Student: An arginine on the target, the CRISPR-associated endoribonuclease Cas2 from Bacteroidales, lies against a cluster of acidic and nonpolar side chains from a 92-residue minibinder.

The target sequence is: MHILVTYDVDTTSKEGARRLRHVAKACIDYGQRVQNSVFECEVTEAQYCLLIERIKRIIDMSLDSVRFYILNKNENKRVKVIGVETAYKVNNALII

The starting binder is: PSKIERKILAILDEMAELVKKFNKEARRFHRNARDLVKDFIKGGIFKSSRLTRQALDAVREAKRKLKKAKDSDEAADIVLDLIDAIHKIAAQ

The predicted pose of the binder on its target:
């Protein structure tokens, strides 16, 4: 399965910054960061279910939101990138 | 639950005492880790004694680190790293 994971984690606190870091760590196991809070991941159906459960244990359900978009082969080909390509953009300055 | 699985849960319960001195966020992550392990045991997610042993080693290490944790930030990271390790073991 090809999925897009997008997240909006409340980082107004040190605790929120920690949650943001750990959500990113979970997504890195299965894919690449394409924007600061957006990952393109490749997972089996079982890994998808486990990833959802993993992220649920990290986030604050009252403050944070995470979206999972299941993509097909044609949807992956419809991505248009403008500006800096981030496929190799591992930015240590975004380590929180 | 197996004998090893009961040991895992017992260690998580012992960790509850260690997290009492830390903030609400660290205590919440500990509850999340305990609930995660309970769900995985109930669902038969640890398919072998090898995987169950790895989970036991992970909770033992987390407890050891938690005893030495200096503040709530360190405690929260230790427990989140445990959640991460448990998920990686389950995904094997």
């Amino acid at each position: 399965m090809h999925i897009l994971v997008t997240y909006d984690v409340d980082t107004t606190s040190k605790e929120g910054a920690r949650r943001l870091r750990h959500v990113a760590k979970a997504c890195i196991d299965y894919g690449q960061r394409v924007q600061n809070s957006v990952f393109e991941c490749e997972v089996t159906e079982a890994q998808y279910c486990l990833l959802i459960e993993r992220i649920k244990r990290i986030i604050d359900m009252s403050l944070d939101s995470v979206r999972f978009y299941i993509l097909n082969k044609n949807e992956n080909k419809r991505v248009k990138v403008i500006g800096v390509e981030t496929a190799y953009k591992v930015n240590n300055a975004l380590i929180i | 639950p197996s004998k090893i699985e009961r040991k895992i849960l017992a260690i998580l319960d012992e960790m509850a005492e260690l997290v009492k001195k830390f903030n609400k966020e660290a205590r919440r992550f500990h509850r999340n880790a305990r609930d995660l392990v309970k769900d995985f045991i109930k669902g038969g997610i640890f398919k072998s004694s090898r995987l169950t042993r790895q989970a036991l080693d992970a909770v033992r290490e987390a407890k050891r680190k938690l005893k030495k944790a200096k503040d709530s930030d360190e405690a929260a990271d230790i427990v989140l790293d445990l959640i991460d390790a448990i998920h990686k073991i389950a995904a094997q």

Which arginine is it?

Tutor: It is target R18, on a largely helical, positively charged surface that faces binder helices 2 and 4. The structures and binding effects here all come from prediction, so they are presumably sensible estimates, but none is a measurement.

Student: The opening round puts N23T/D39Y/D77T/H87R into the binder. What does that disturb?

Tutor: Loop residue N23 grazes target E15, and D39 pairs with target R57. D77 engages target R18, R21 and H22, while H87 rests on target E53 and R54. Predicted affinity falls sharply, and no reliable complex emerges. Lost salt bridges may contribute, but no mutation can be singled out.

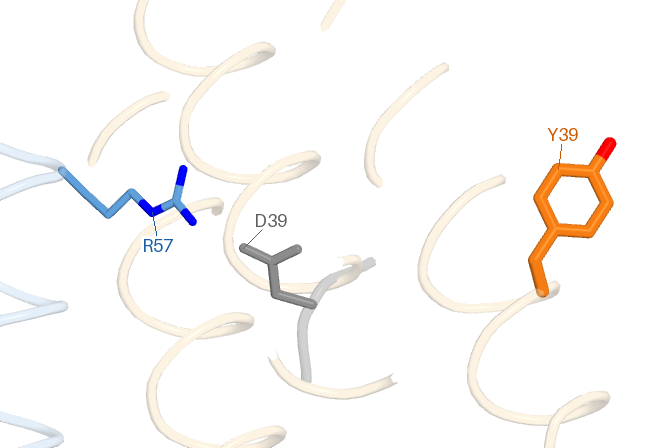
D39Y is overlaid on the earlier pose near target R57, with the old side chain gray, the new one orange and target residues blue. Throughout, dashed lines are the polar contacts of just the one model drawn; the text follows the consensus of the predictions, so the two can differ.

Student: What about D77E alone? That helix 4 aspartate forms salt bridges with target R18 and R21 and a hydrogen bond with H22.

Tutor: It is computed to be strongly favorable, and this becomes the working design. Glutamate keeps the same partners, and binder K88 gains a salt bridge to target D29. The extra methylene may let the carboxylate reach the arginines more comfortably.

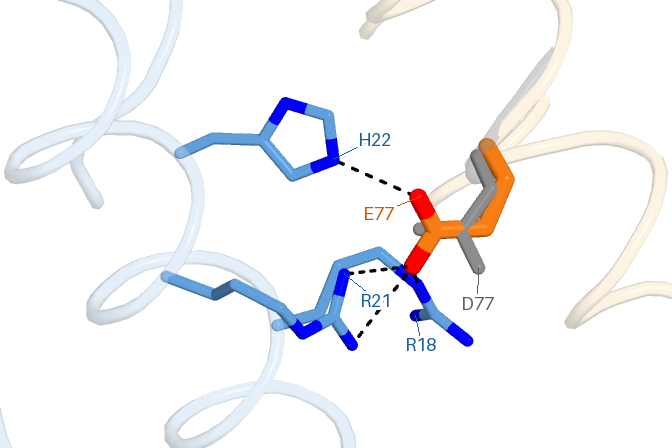
D77E is shown with target R18, R21 and H22.

Student: In helix 2, E25 lies against target E15, a like charge, and now pairs with R18. How does E25R fare?

Tutor: It is predicted to be very harmful, leaving the binder's placement uncertain. Arginine might suit target E15, but it probably replaces attraction to R18 with repulsion.

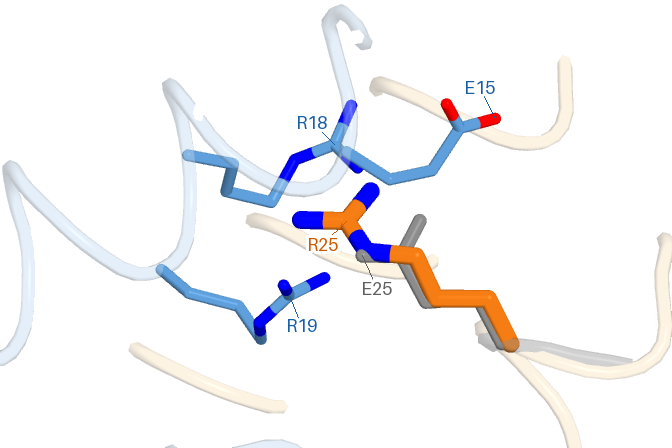
E25R is overlaid on the earlier pose near target E15, R18 and R19.

Student: L80 in helix 4 nestles against target R18 and H22. What happens with L80S?

Tutor: Predicted affinity falls steeply. Serine reaches only H22, and packing is also lost between binder E77 and target R18, and between binder I83 and target R57. Despite new contacts elsewhere, the small polar side chain probably leaves a hollow that leucine fills.

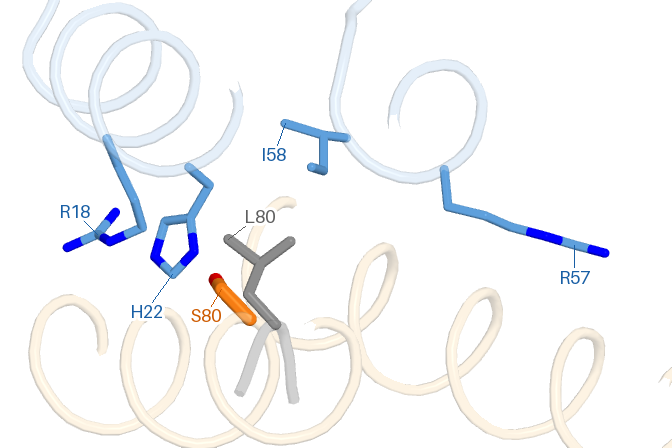
L80S is shown with target R18, H22, R57 and I58.

Student: Farther along that helix, H87 contacts target E53 and R54. What does H87F do?

Tutor: Predicted affinity rises greatly, and the mutation joins D77E in the working design. Phenylalanine keeps those contacts and adds target L50 and R57. Charged residues such as arginine and glutamate have hydrocarbon stems, and together with the leucine these seem to form a good bed for a nonpolar ring.

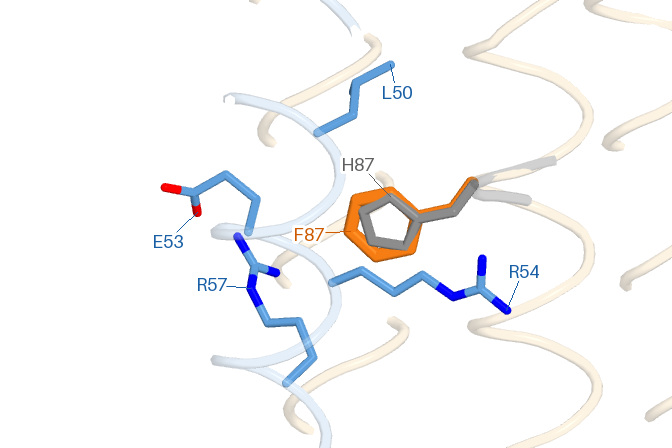
H87F is shown among target L50, E53, R54 and R57.

Student: And D73Y, where a helix 4 aspartate pairs with target K14 and R18?

Tutor: That is computed to be highly unfavorable. Tyrosine still touches both and hydrogen-bonds to target R21, while its backbone bonds to R18. The salt bridges vanish, however, as do some contacts from binder helix 2. Neutral hydrogen bonds apparently cannot replace the charge here.

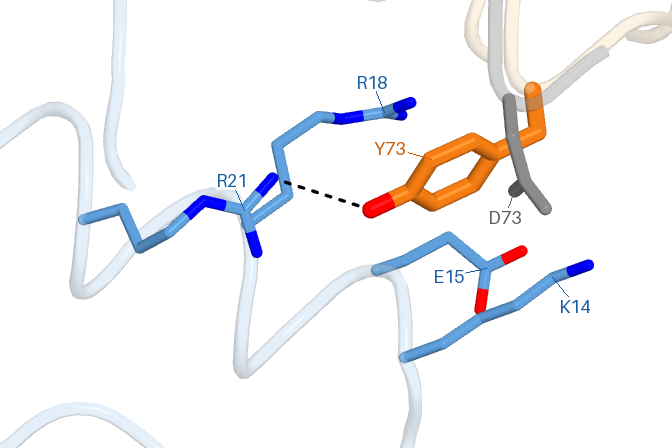
D73Y is shown with target K14, E15, R18 and R21.

Student: How does the combination N32M/D73A/D81W/A90E turn out?

Tutor: Binder N32 hydrogen-bonds with target R57, D73 has the salt bridges just described, D81 pairs with target K25, and A90 skims target L50. The set is predicted to be severely harmful, with no dependable docking arrangement. Stripping acids from their basic partners is a plausible cause, though the effects are entangled.

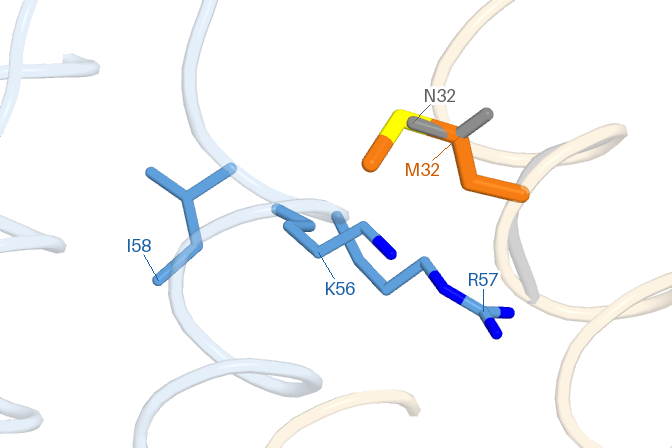
N32M is overlaid on the earlier pose near target K56, R57 and I58.

Student: L80K puts a longer side chain where leucine meets target R18 and H22. What follows?

Tutor: Predicted affinity falls a long way, and the binder cannot be placed with confidence. Lysine probably brings positive charge into a sheltered spot beside an arginine.

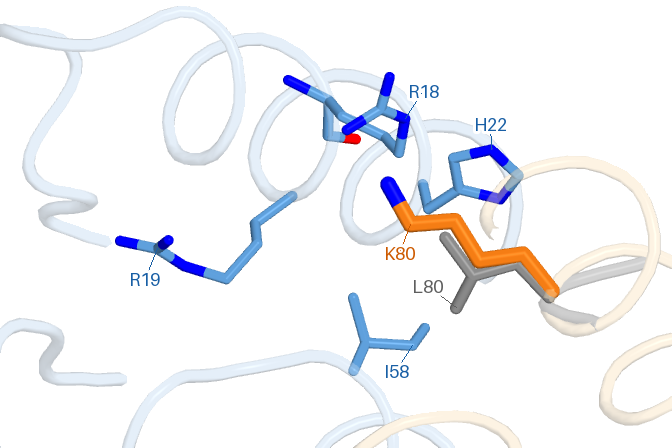
L80K is overlaid on the earlier pose near target R18, R19, H22 and I58.

Student: A91, at the end of helix 4, only brushes target Y30 and L50. What about A91Y?

Tutor: It is computed to be unfavorable. Tyrosine does settle against L50, but binder K88 now sits near target R54. That repulsion may outweigh the added packing.

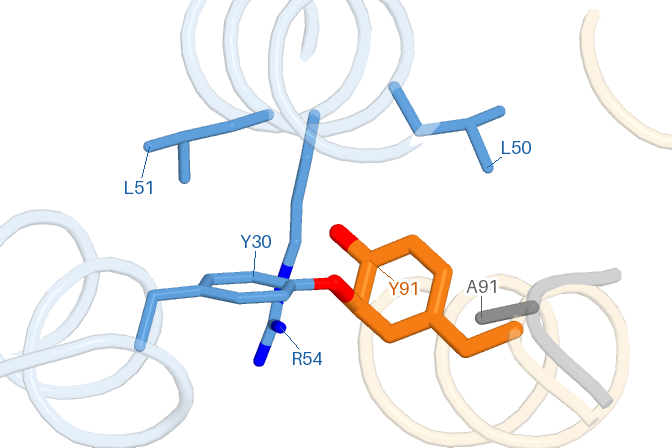
A91Y is shown with target Y30, L50, L51 and R54.

Student: F29 in helix 2 leans on target I58. Does the hydroxyl added by F29Y matter?

Tutor: It is predicted to be harmless but offers no clear gain, so F29 stays. Tyrosine only skims target R19, R57 and I58, and binder N32 loses its bond to the R57 backbone. New contacts, including binder D84 with target H22 and binder A90 with target L50, may compensate.

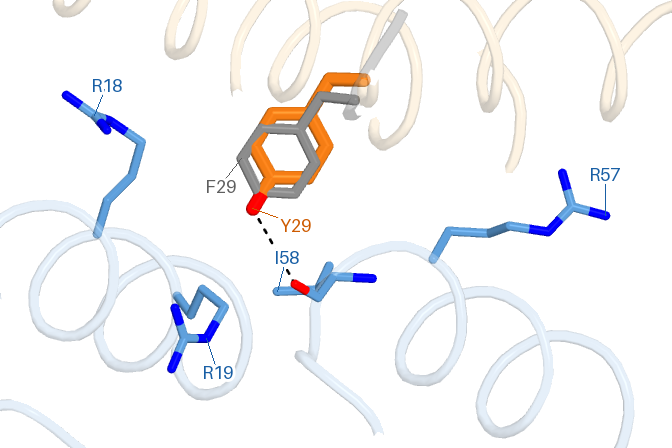
F29Y is shown with target R18, R19, R57 and I58.

Student: The next round is N32Q/D39N/L80E/F87N. Binder N32 and D39 hold target R57, L80 meets target R18 and H22, and F87 covers the patch around target L50. What is the result?

Tutor: Predicted affinity falls drastically, and there is no trustworthy pose to inspect. I suspect the combined cost of making nonpolar contacts polar and removing the D39 salt bridge.

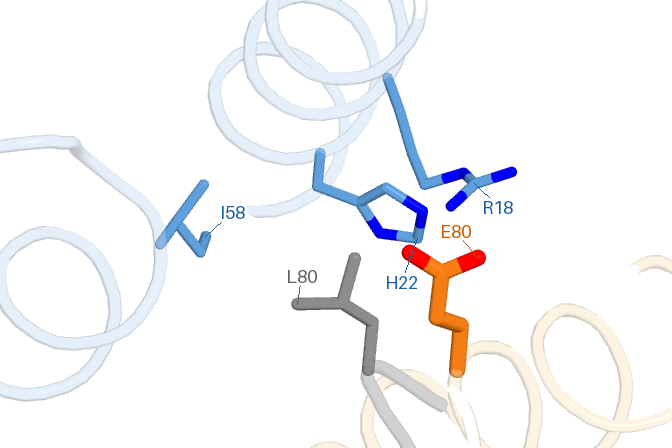
L80E is shown with target R18, H22 and I58.

Student: What about N32E by itself? That helix 2 asparagine lies against target R57 and bonds to its backbone.

Tutor: Predicted affinity is essentially unchanged, and the working design keeps N32. Glutamate trades the bond to that backbone for a salt bridge with R57, while binder R28 gains bonds to the backbone of target R57 and I58. The exchange appears roughly even.

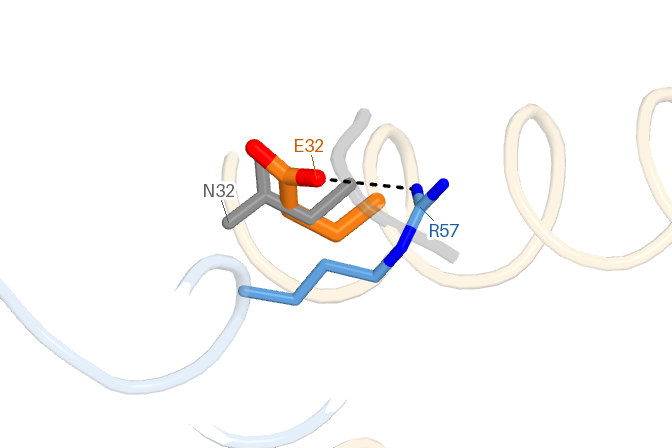
N32E is shown beside target R57.

Student: How does N32H/D73N/L80V/F87Q compare?

Tutor: It alters the hydrogen bonding at target R57, the salt bridges to K14 and R18, and the packing around H22 and L50. Together these mutations are computed to be very unfavorable, and no convincing complex forms. A neutralized acid, a shorter hydrophobic side chain and a missing ring could each contribute.

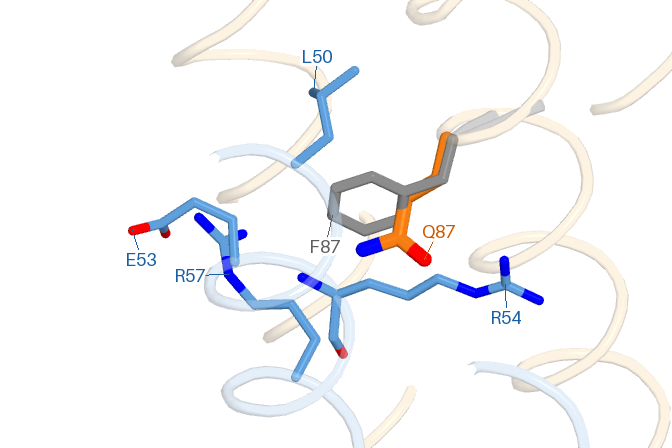
F87Q is overlaid on the earlier pose near target L50, E53, R54 and R57.

Student: And R28L/A76Y/D84E/A90V?

Tutor: Binder R28 bonds to the backbone of target I59, A76 sits against target R18, D84 pairs with target K25 and R54, and A90 grazes target L50. A large fall in predicted affinity follows, with the binding geometry unresolved. Tyrosine may crowd R18, but this round cannot separate that from the other changes.

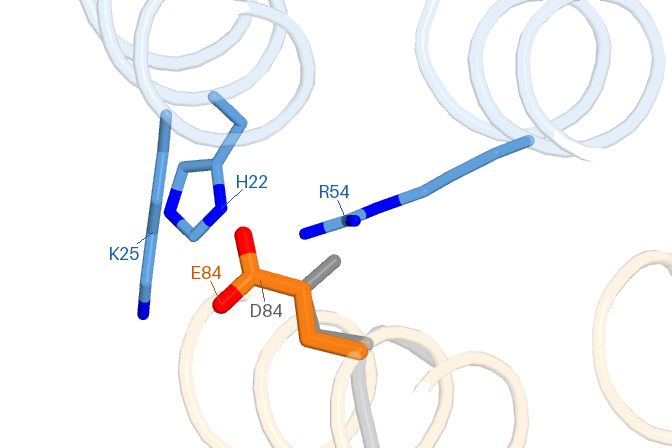
D84E is overlaid on the earlier pose near target H22, K25 and R54.

Student: E77L replaces the glutamate that engages target R18, R21 and H22. How does leucine do there?

Tutor: It is predicted to be strongly harmful. Leucine still touches R18 but makes neither the salt bridges nor the hydrogen bond. Taken with D77E, this suggests that the position needs negative charge as well as reach.

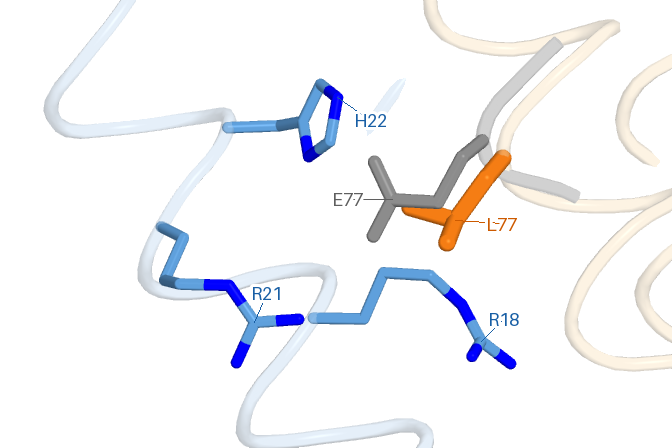
E77L is shown with target R18, R21 and H22.

Student: What comes of R28P/N32K/K63E/L80F?

Tutor: Binder R28 and N32 bond to the target backbone, L80 meets target R18 and H22, and K63 in helix 3 has no lasting target contact. Predicted affinity falls heavily, and no pose is credible. Proline may distort helix 2, lysine may repel target R57, and phenylalanine may fit poorly, though none is tested alone.

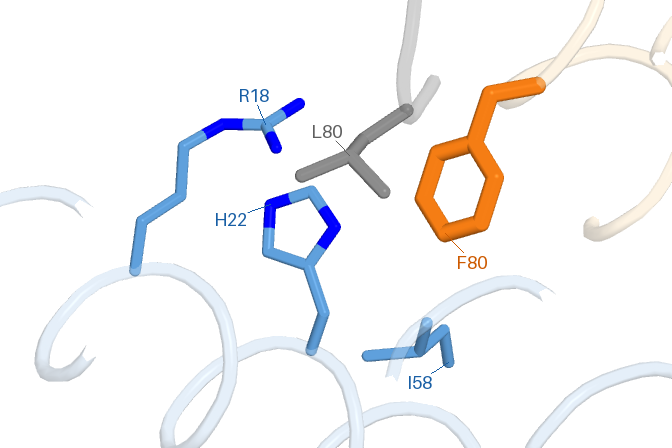
L80F is shown with target R18, H22 and I58.

Student: Then comes E25K/R28M/L36E/A76I. Binder E25 and A76 contact target R18, R28 bonds to target I59, and L36 rests on target R57. What happens?

Tutor: The combination is computed to be deeply unfavorable. K25 pairs with target D60 and E36 with target R57, but they also approach like charges, target R19 and E53 respectively. M28 loses steady contact, I76 hardly reaches the target, and binder D39 loses its bridge to R57. The new ion pairs seem too little to repay those costs.

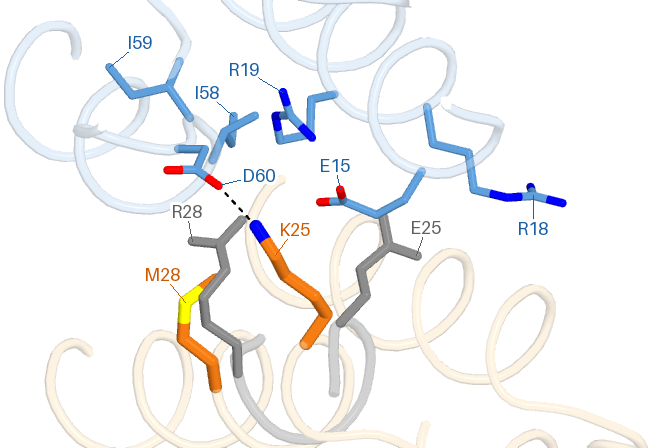
E25K/R28M is shown with target E15, R18, R19, I58, I59 and D60.

Student: F87 lies on target L50, E53, R54 and R57. What does F87K do?

Tutor: It is predicted to be highly harmful, with no well-defined complex. Lysine could in principle pair with E53, but it gives up the ring's broad surface and is probably repelled by the arginines.

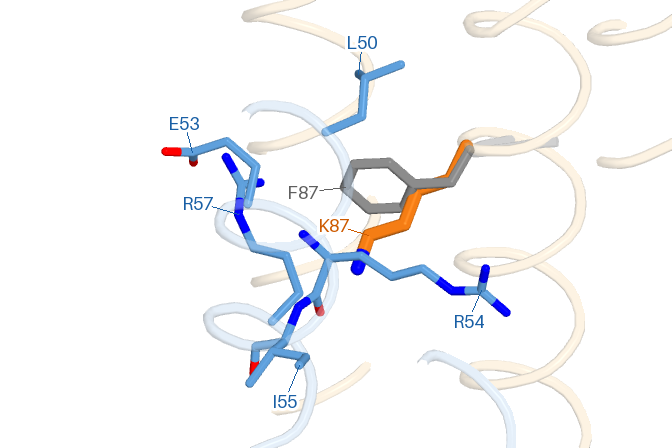
F87K is overlaid on the earlier pose near target L50, E53, R54, I55 and R57.

Student: What about K7E/D35S/L36A/K88D?

Tutor: K7 in helix 1 makes no steady target contact. In helix 2, D35 brushes target R57 and L36 rests on it, while K88 in helix 4 only grazes target D29 and R54. Predicted affinity rises, and all these mutations enter the working design.

S35 hydrogen-bonds to target R57, A36 still touches it, and D88 forms a salt bridge with target R54 despite the nearby D29. E7 stays out of contact. Elsewhere, binder L80 gains packing with target I58, while binder E25 and D73 lose theirs with target R18. A better charge match may help, but the credit belongs to the set.

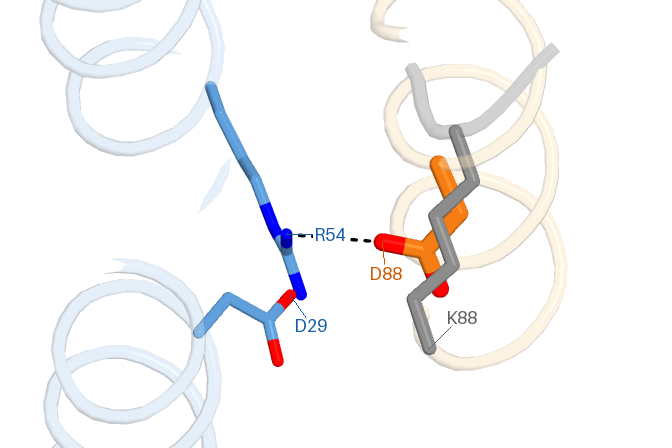
K88D is shown with target D29 and R54.

Student: Which design comes out best overall?

Tutor: The one carrying K7E/D35S/L36A/D77E/H87F/K88D. Its predicted affinity is far above that of the start, and its interface is modelled with confidence.

Its sequence is: PSKIEREILAILDEMAELVKKFNKEARRFHRNARSAVKDFIKGGIFKSSRLTRQALDAVREAKRKLKKAKDSDEAAEIVLDLIDAIFDIAAQ

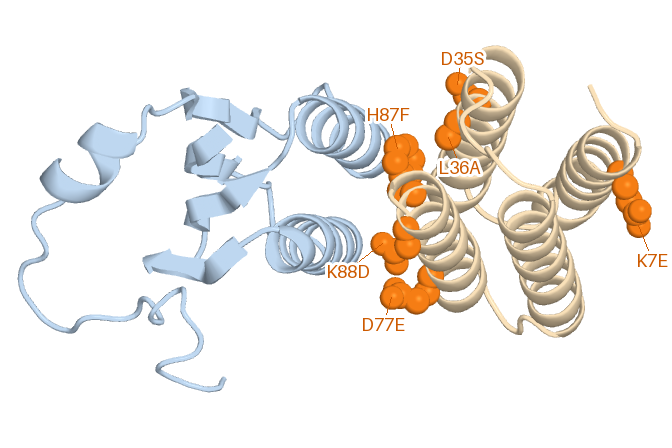
The whole final complex is shown with the target pale blue, the binder pale orange and side chains that differ from the start as orange spheres.

Student: So what does this target want from a binder?

Tutor: The predictions favor acids along helix 4: D73 for target K14 and R18, and the longer E77 for target R18, R21 and H22. Binder D84 and D88 pair with target R54, though their separate value is untested. Among these acids, the favored nonpolar residues are leucine at 80 and phenylalanine at 87.

On helix 2, the predictions favor keeping E25 near target R18 and surrounding target R57 with binder N32, S35, A36 and D39. There is some latitude, since glutamate at 32 or tyrosine at 29 is tolerated.

They argue against positive charge at binder positions 25, 80 and 87, neutral replacements at 73 and 77, a small polar residue at 80, and a bulky tyrosine at 91.